A glutamate on a helix, just ahead of a loop bearing a phenylalanine and a proline, is the landmark of this site. The target is a thiamine-binding protein domain-containing protein from Acidaminobacter, possibly just one domain of it, and the binder is a nanobody.

Target sequence: MSSMGKAAGLVGAQVIFTPVQTSDVEAAVESALKVIHEFPLSIETNAMATLIRGDLETILDMVSALYKAMDSQGVFTLDIRLSNTCGI

Starting nanobody: QVQLQESGGGLVQSGGSLRLSCAASRNISSVFGVGWYRQAPGNQRELVASITGRRYKTYVDSVKGRFTISRDIAENTVYLQMNSLNPEDTAVYYCKGRGIRGFEQVDYWGKGTQVTVSS

This is the structural model for those sequences.
């Protein structure tokens, strides 16, 4: 289903989770991805980022849950870029 | 270590209501999802309802419209409101938290609470 620019409540997000001071970077990234995949969002992961489309409130709920879950596990940065231009 | 405790079970007449609570003994910020399961004698434990994050909810067909799962924003407590109960709902109800520990997904189980629905 295509979006018409600023369409009907669909939001794009680019998520970059970067573990810091962690010897097992792959495990940390894998765990973060497992949390992200629990939410009803369109998710594409490539070498640069995880690209997400869905409802704004669901995306924000996911970001909150991801941050909290990983906060107890180690140090990281989390970059989130939100866009209302998905589908143009 | 996260420990989950169910409460709110008991005996209720058919058509009645109960509200189950699943509370953590400590902060459960690493728990990103919670599910309610039930097990009747002679049966396997089965998922009843789950909530991921604060808002994403799923239910098995047999409880849709009768049960509501919710999560308290201010407390790490998850509720299962059970309305229009019938004898088929009789079971031990367990809560299960899905969390992260050591960068692995882990499950935390409560001890269970008995729900008995009399006709």
């Amino acid at each position: 289903m295509s979006s018409m620019g600023k369409a009907a409540g669909l939001v794009g997000a680019q998520v970059i989770f970067t573990p810091v001071q962690t010897s097992d970077v792959e495990a940390a990234v894998e765990s973060a991805l497992k949390v992200i995949h629990e939410f009803p969002l369109s998710i594409e992961t490539n070498a640069m980022a995880t690209l997400i489309r869905g409802d704004l409130e669901t995306i924000l709920d996911m970001v909150s849950a991801l941050y909290k879950a990983m906060d107890s596990q180690g140090v990281f940065t989390l970059d989130i870029r939100l866009s209302n231009t998905c589908g143009i | 270590q996260v420990q989950l405790q169910e409460s709110g079970g008991g005996l209720v007449q058919s058509g009645g209501s109960l509200r189950l609570s699943c509370a953590a003994s400590r902060n459960i910020s690493s728990v990103f999802g919670v599910g309610w399961y039930r097990q009747a004698p002679g049966n396997q434990r089965e998922l009843v309802a789950s909530i991921t994050g604060r808002r994403y909810k799923t239910y098995v067909d047999s409880v849709k419209g009768r049960f509501t799962i919710s999560r308290d924003i201010a407390e790490n407590t998850v509720y299962l409101q059970m309305n229009s109960l019938n004898p088929e709902d009789t079971a031990v109800y367990y809560c299960k938290g899905r969390g992260i520990r050591g960068f692995e997904q882990v499950d935390y189980w409560g001890k269970g609470t008995q729900v008995t629905v009399s006709s």

All structures and binding effects here come from computer prediction, not measurement. Numbering runs sequentially along each chain, with no antibody scheme.

The glutamate is target E38, which forms a salt bridge with binder R98. Each step edits the nanobody and is compared with the current lead, initially the starting design.

## Step 1

Does S29G + T52S improve binding, or is it a liability?

Prediction: It's a major liability, and the starting design stays. In the lead, S29 in CDR1 grazes target K68 and A69, while T52 in CDR2 rests against target E38 and F39. The variant has no reliable pose. Glycine may loosen CDR1 and serine lacks threonine's methyl group, but the effects cannot be separated.

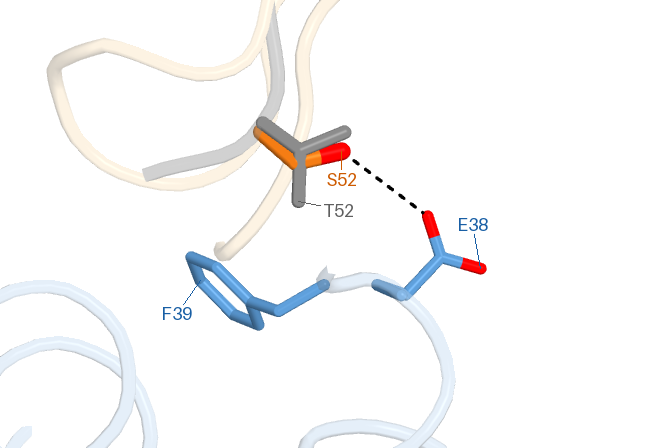
T52S near target E38 and F39, with the old side chain gray, the new one orange and target residues blue. Each close-up shows one of several predicted models, with close polar atoms joined by dashes; the description keeps to bonds found in a majority of the models.

## Step 2

After R55L + Y56H + R101Y, does the binder attach better than before?

Prediction: Yes, it attaches better, and all three edits carry forward. In CDR2, L55 gives up arginine's salt bridge to target E57 but lies against E57 and D61, keeping its backbone hydrogen bond to D61. H56 covers target P40 as tyrosine did, and Y101 in CDR3, like the arginine before it, only brushes target Q73.

Elsewhere, binder I100 gains contact with target M70, and binder F103 loses its backbone hydrogen bond to target S31. The E57 salt bridge appears dispensable, though no single edit can claim the gain.

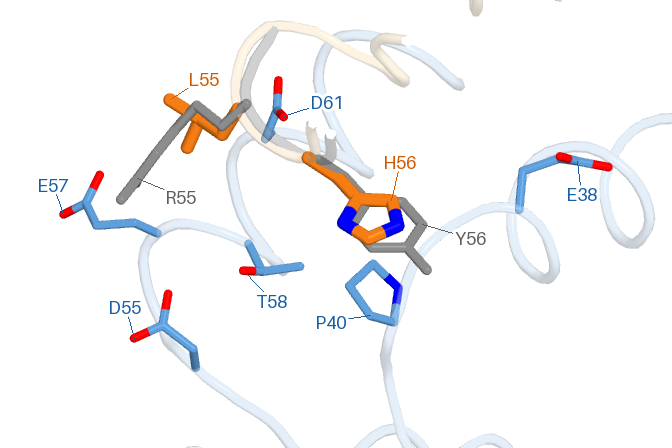
R55L and Y56H near target P40, E57 and D61.

## Step 3

What's the binding verdict on G53L + R54N + R98K?

Prediction: Unfavorable, with much weaker binding and no trustworthy pose. In the lead's CDR2, G53 skims target F39 and D61, and R54 makes a backbone hydrogen bond to D61. Leucine may not fit where glycine sits. In CDR3, lysine keeps the charge of R98 but may not reproduce its salt bridge to target E38.

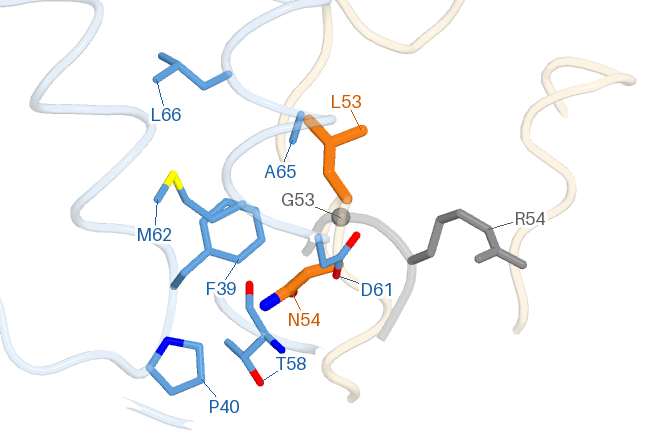
G53L and R54N on the earlier pose, near target F39 and D61.

## Step 4

Does S29Y + F32W help binding or hinder it?

Prediction: It hinders it severely, leaving no dependable pose. Both edits enlarge CDR1, where S29 lies at the rim by target K68 and A69, and F32 sits against target V35 and E38. Crowding against the target's helices is a plausible cause.

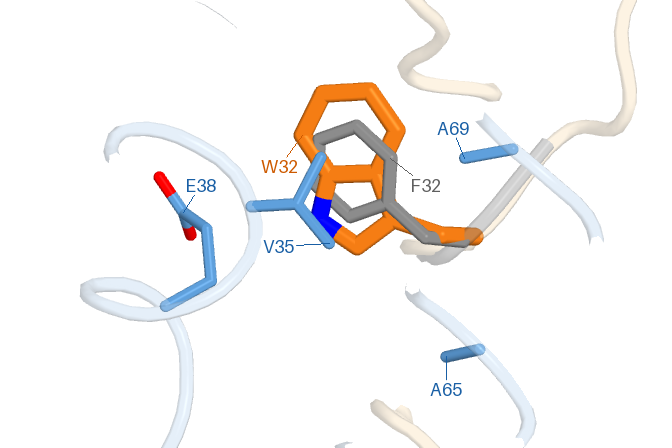
F32W on the earlier pose, near target V35 and E38.

## Step 5

With S30K + T52S + L55Q, is the binder's hold any better?

Prediction: No, it holds far less well, and its placement becomes uncertain. S30 in CDR1 lightly meets target K68, A69 and S72, so a lysine there could be repelled by K68. The other edits remove nonpolar surface, from T52 beside target E38 and F39, and from L55 beside target E57 and D61.

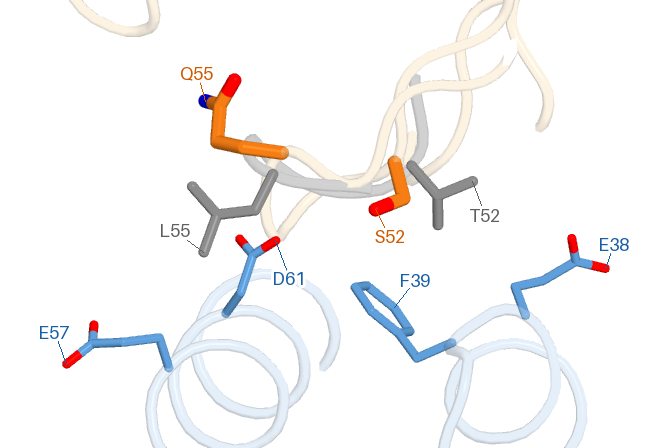
T52S and L55Q on the earlier pose, near target E38, F39, E57 and D61.

## Step 6

What's the verdict on binding for S29T + S30Y + F32D?

Prediction: Strongly unfavorable, with no convincing pose. Both small serines near target K68 and A69 grow, while the ring lying on target V35 and E38 becomes an aspartate. That could cost hydrophobic contact and set a negative charge beside E38, though the serine edits may also contribute.

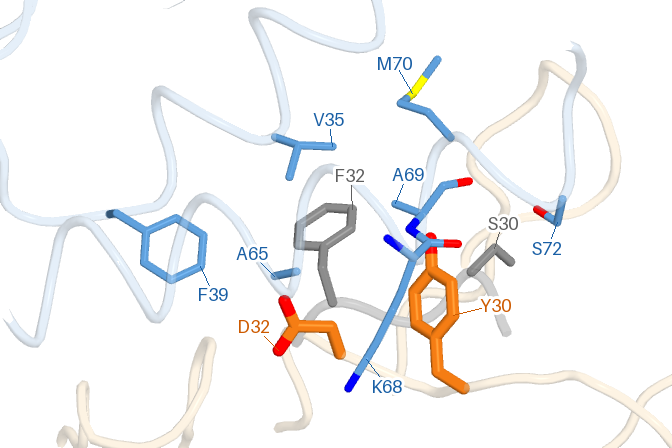
S30Y and F32D on the earlier pose, near target V35, K68 and A69.

## Step 7

Is F32Y + H56Y an improvement or a liability?

Prediction: It improves binding, and the variant becomes the current lead. Y32 lies against target V35 and E38 just as phenylalanine did, and position 56 returns to its original tyrosine, still on target P40. The contact partners are unchanged, so they do not explain the gain. Both edits do preserve a flat ring, a shape that generally suits valine and proline surfaces.

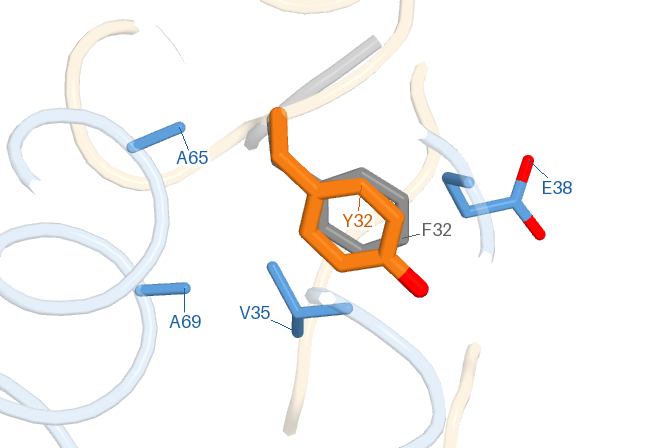
F32Y near target V35 and E38.

## Step 8

After T52W + R98F, does the binder attach more firmly?

Prediction: No, far less firmly, and no credible pose emerges. Both positions face target E38. Phenylalanine cannot make the salt bridge of R98, and tryptophan may be too large for the place T52 occupies beside target F39.

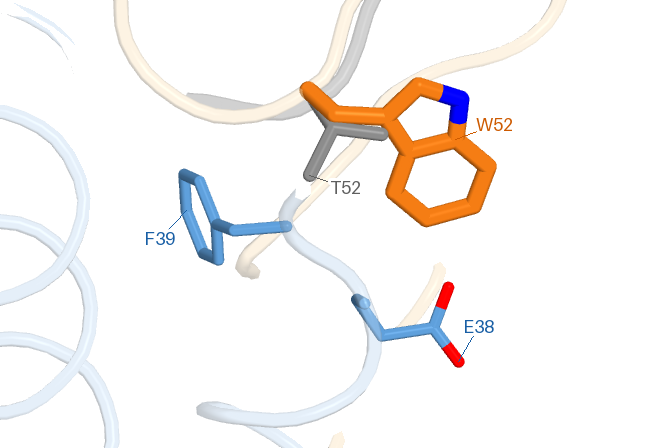
T52W on the earlier pose, near target E38 and F39.

## Step 9

What's the binding verdict on G53P + Y56L + G102D?

Prediction: Unfavorable by a wide margin, with the pose unresolved. In the lead, G53 passes close to target F39 and D61, Y56 covers target P40, and G102 in CDR3 makes a backbone hydrogen bond to target Q73. Replacing the glycines may restrict both loops, and leucine removes the ring from P40.

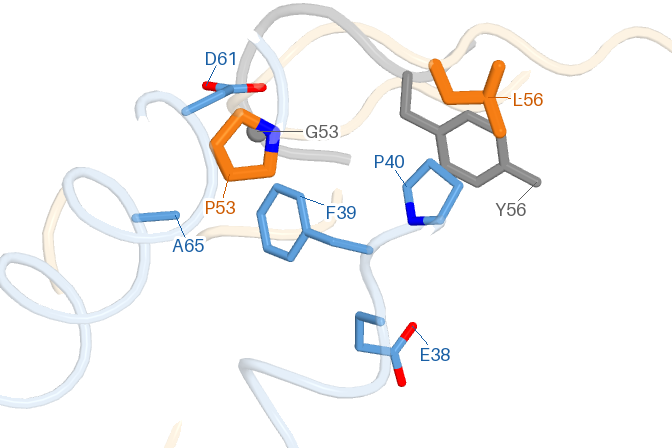
Y56L and G53P on the earlier pose, near target F39, P40 and D61.

## Step 10

Does Y32R + I100L improve binding, or is it a liability?

Prediction: It's a serious liability, with no reliable pose. Arginine might pair with target E38, but it replaces a ring that also covers target V35. I100 in CDR3 nestles among target S31, V35, M70 and Q73, with a backbone hydrogen bond to Q73. Leucine is similarly hydrophobic but branches differently, which may matter in so close a fit.

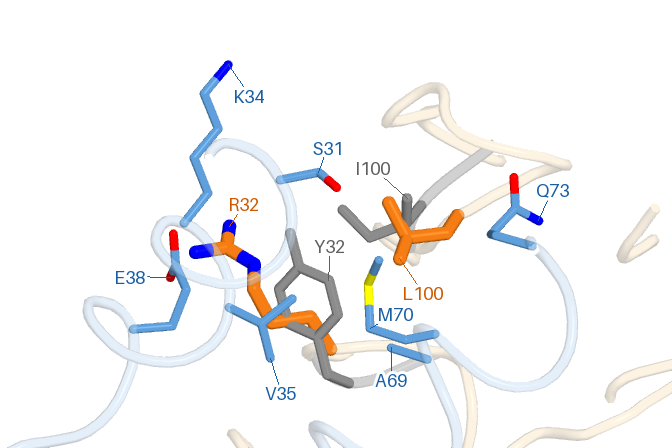
Y32R and I100L on the earlier pose, near target V35, E38, M70 and Q73.

## Step 11

With L55K + Y56V, does the binder attach better than before?

Prediction: No, it attaches much less well and cannot be placed with confidence. Lysine would seem to suit target E57 and D61, the acidic neighbors of L55, and the starting design tolerates arginine here. That casts some suspicion on valine, which offers target P40 less surface than Y56, but neither edit is tested alone.

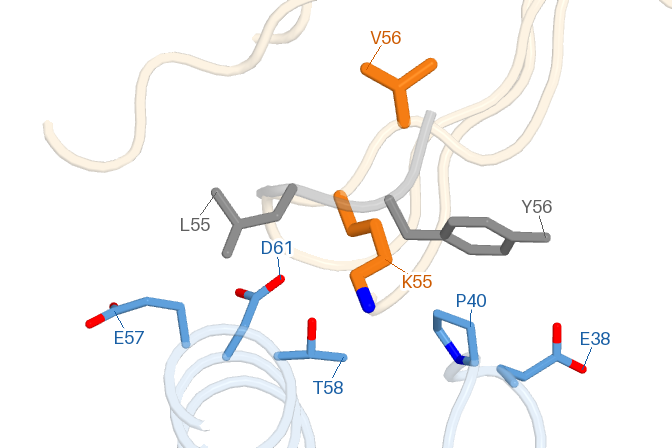
L55K and Y56V on the earlier pose, near target P40, E57 and D61.

## Step 12

What's the verdict on binding for T52L + I100Y + F103G?

Prediction: Unfavorable, with much weaker binding, although a pose survives. L52 still meets target E38 and F39. Y100 hydrogen-bonds to the backbone of target S31 and gains target A69, but loses I100's contact with M70 and backbone bond to Q73. Binder Y32 gains a hydrogen bond to E38, and G103 bonds through its backbone to Q73 in place of G102.

Gone is the CDR3 ring of F103, which spans target T22, A27, A28, M70 and Q73. The new hydrogen bonds apparently cannot make up for the lost packing.

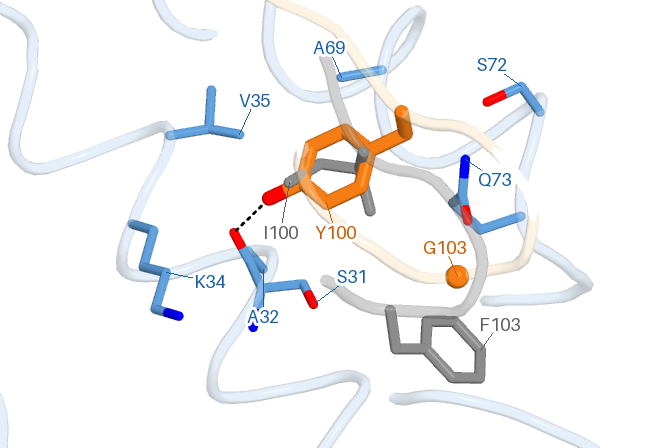
I100Y and F103G near target S31, V35, A69 and Q73.

## Step 13

Does L55P + Y56S strengthen binding or weaken it?

Prediction: It weakens it greatly, and no dependable pose remains. Proline has no backbone NH and restricts the chain, which could disrupt the bond between L55's backbone and target D61. Serine leaves little to cover target P40.

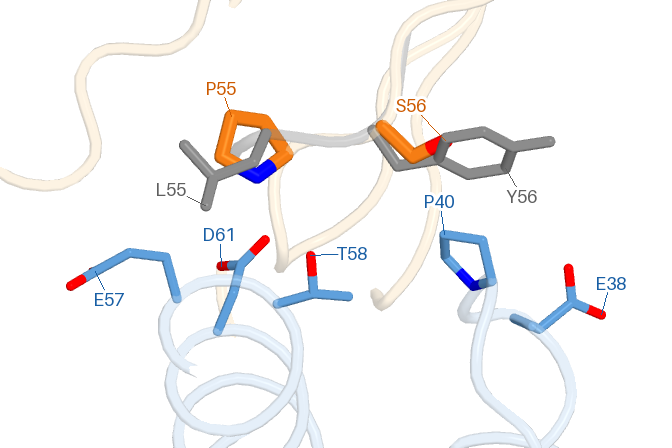
L55P and Y56S on the earlier pose, near target P40, E57 and D61.

## Step 14

After G53K + R54Q + F103R, is attachment any better?

Prediction: No, it is far poorer, without a convincing pose. Lysine adds bulk at G53, near target F39 and next to R54's backbone bond with target D61. Arginine at 103 brings a charge to the largely nonpolar patch around target A27, A28 and M70. Either could be costly, as could the change to R54 itself.

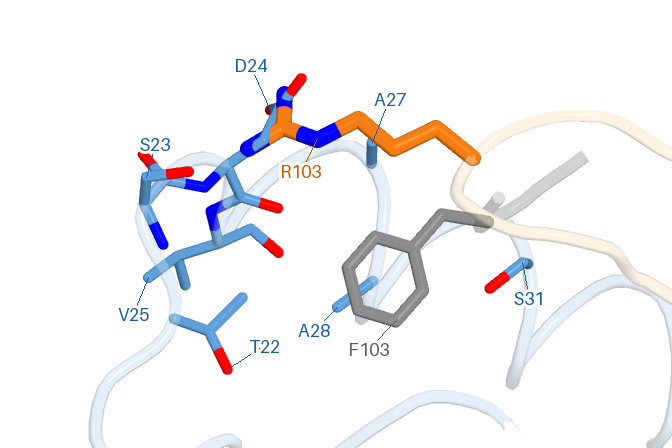
F103R on the earlier pose, near target T22, A27 and A28.

## Step 15

What's the binding verdict on T52N + F103Q?

Prediction: Unfavorable, with much weaker binding and a shifted pose. N52 only grazes target F39, whereas threonine rests on both E38 and F39. Q103 finds no stable partner on the target. Polar amides may be poor substitutes for the packing that helps hold the lead in place.

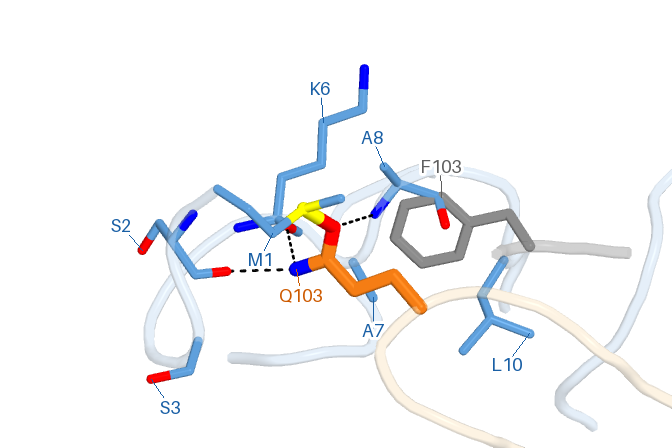
F103Q with the earlier binder laid onto the new pose, near target M1, S2, S3 and K6.

## Step 16

Does T52S + Y56W + G102R improve binding, or is it a liability?

Prediction: It's a liability, though a more moderate one, and the current lead stays. S52 keeps contact with target F39 and trades packing on E38 for a hydrogen bond to its backbone. W56 still covers target P40, and R102 retains the backbone bond to target Q73. These contacts do not clearly explain the decline, but they show that serine at 52 need not abolish the pose.

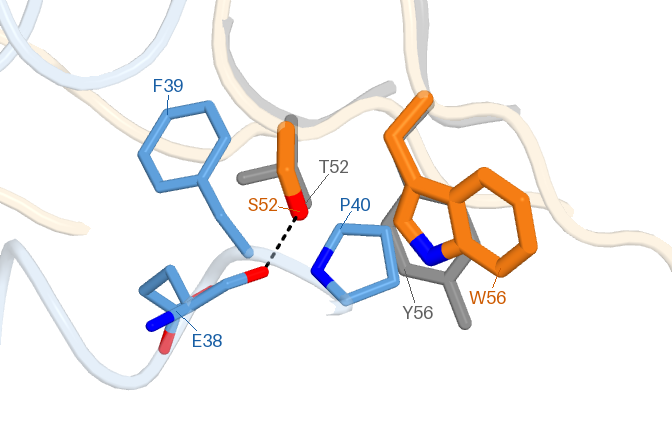
T52S and Y56W near target E38, F39 and P40.

## The resulting design

The best design is the lead from step 7, which differs from the start by F32Y + R55L + R101Y. It is predicted to bind far better than the starting nanobody, with a confidently modelled interface.

Final sequence: QVQLQESGGGLVQSGGSLRLSCAASRNISSVYGVGWYRQAPGNQRELVASITGRLYKTYVDSVKGRFTISRDIAENTVYLQMNSLNPEDTAVYYCKGRGIYGFEQVDYWGKGTQVTVSS

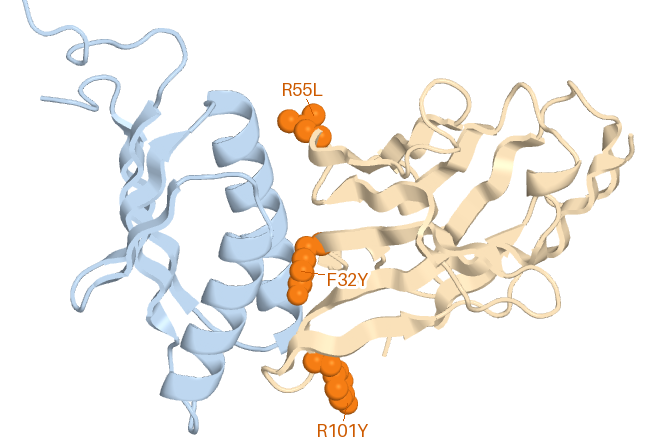
The whole final complex, with the target pale blue, the binder pale orange and side chains that differ from the start as orange spheres.

## What this target wants

Every step combines edits, so preferences at single positions are inferences. In CDR3, the predictions favor an aromatic F103 over target T22, A27, A28, M70 and Q73, and a branched, hydrophobic I100 against target S31, V35 and M70. The backbones of I100 and G102 bond to target Q73, R98 supplies a positive charge for target E38, and Q105 lies against target K34.

In CDR1 and CDR2, they favor tyrosine at 32 on target V35 and E38, a compact threonine at 52 beside target F39, and a ring at 56 on target P40, with tyrosine in the best design. Positions 54 and 55 hold target D61 through the backbone, and leucine serves at 55 without a salt bridge.

The predictions argue against stripping the rings from 32, 56 or 103, replacing R98, or adding bulk at S29, S30 or G53. They give no support to trading close packing for extra charges or hydrogen bonds.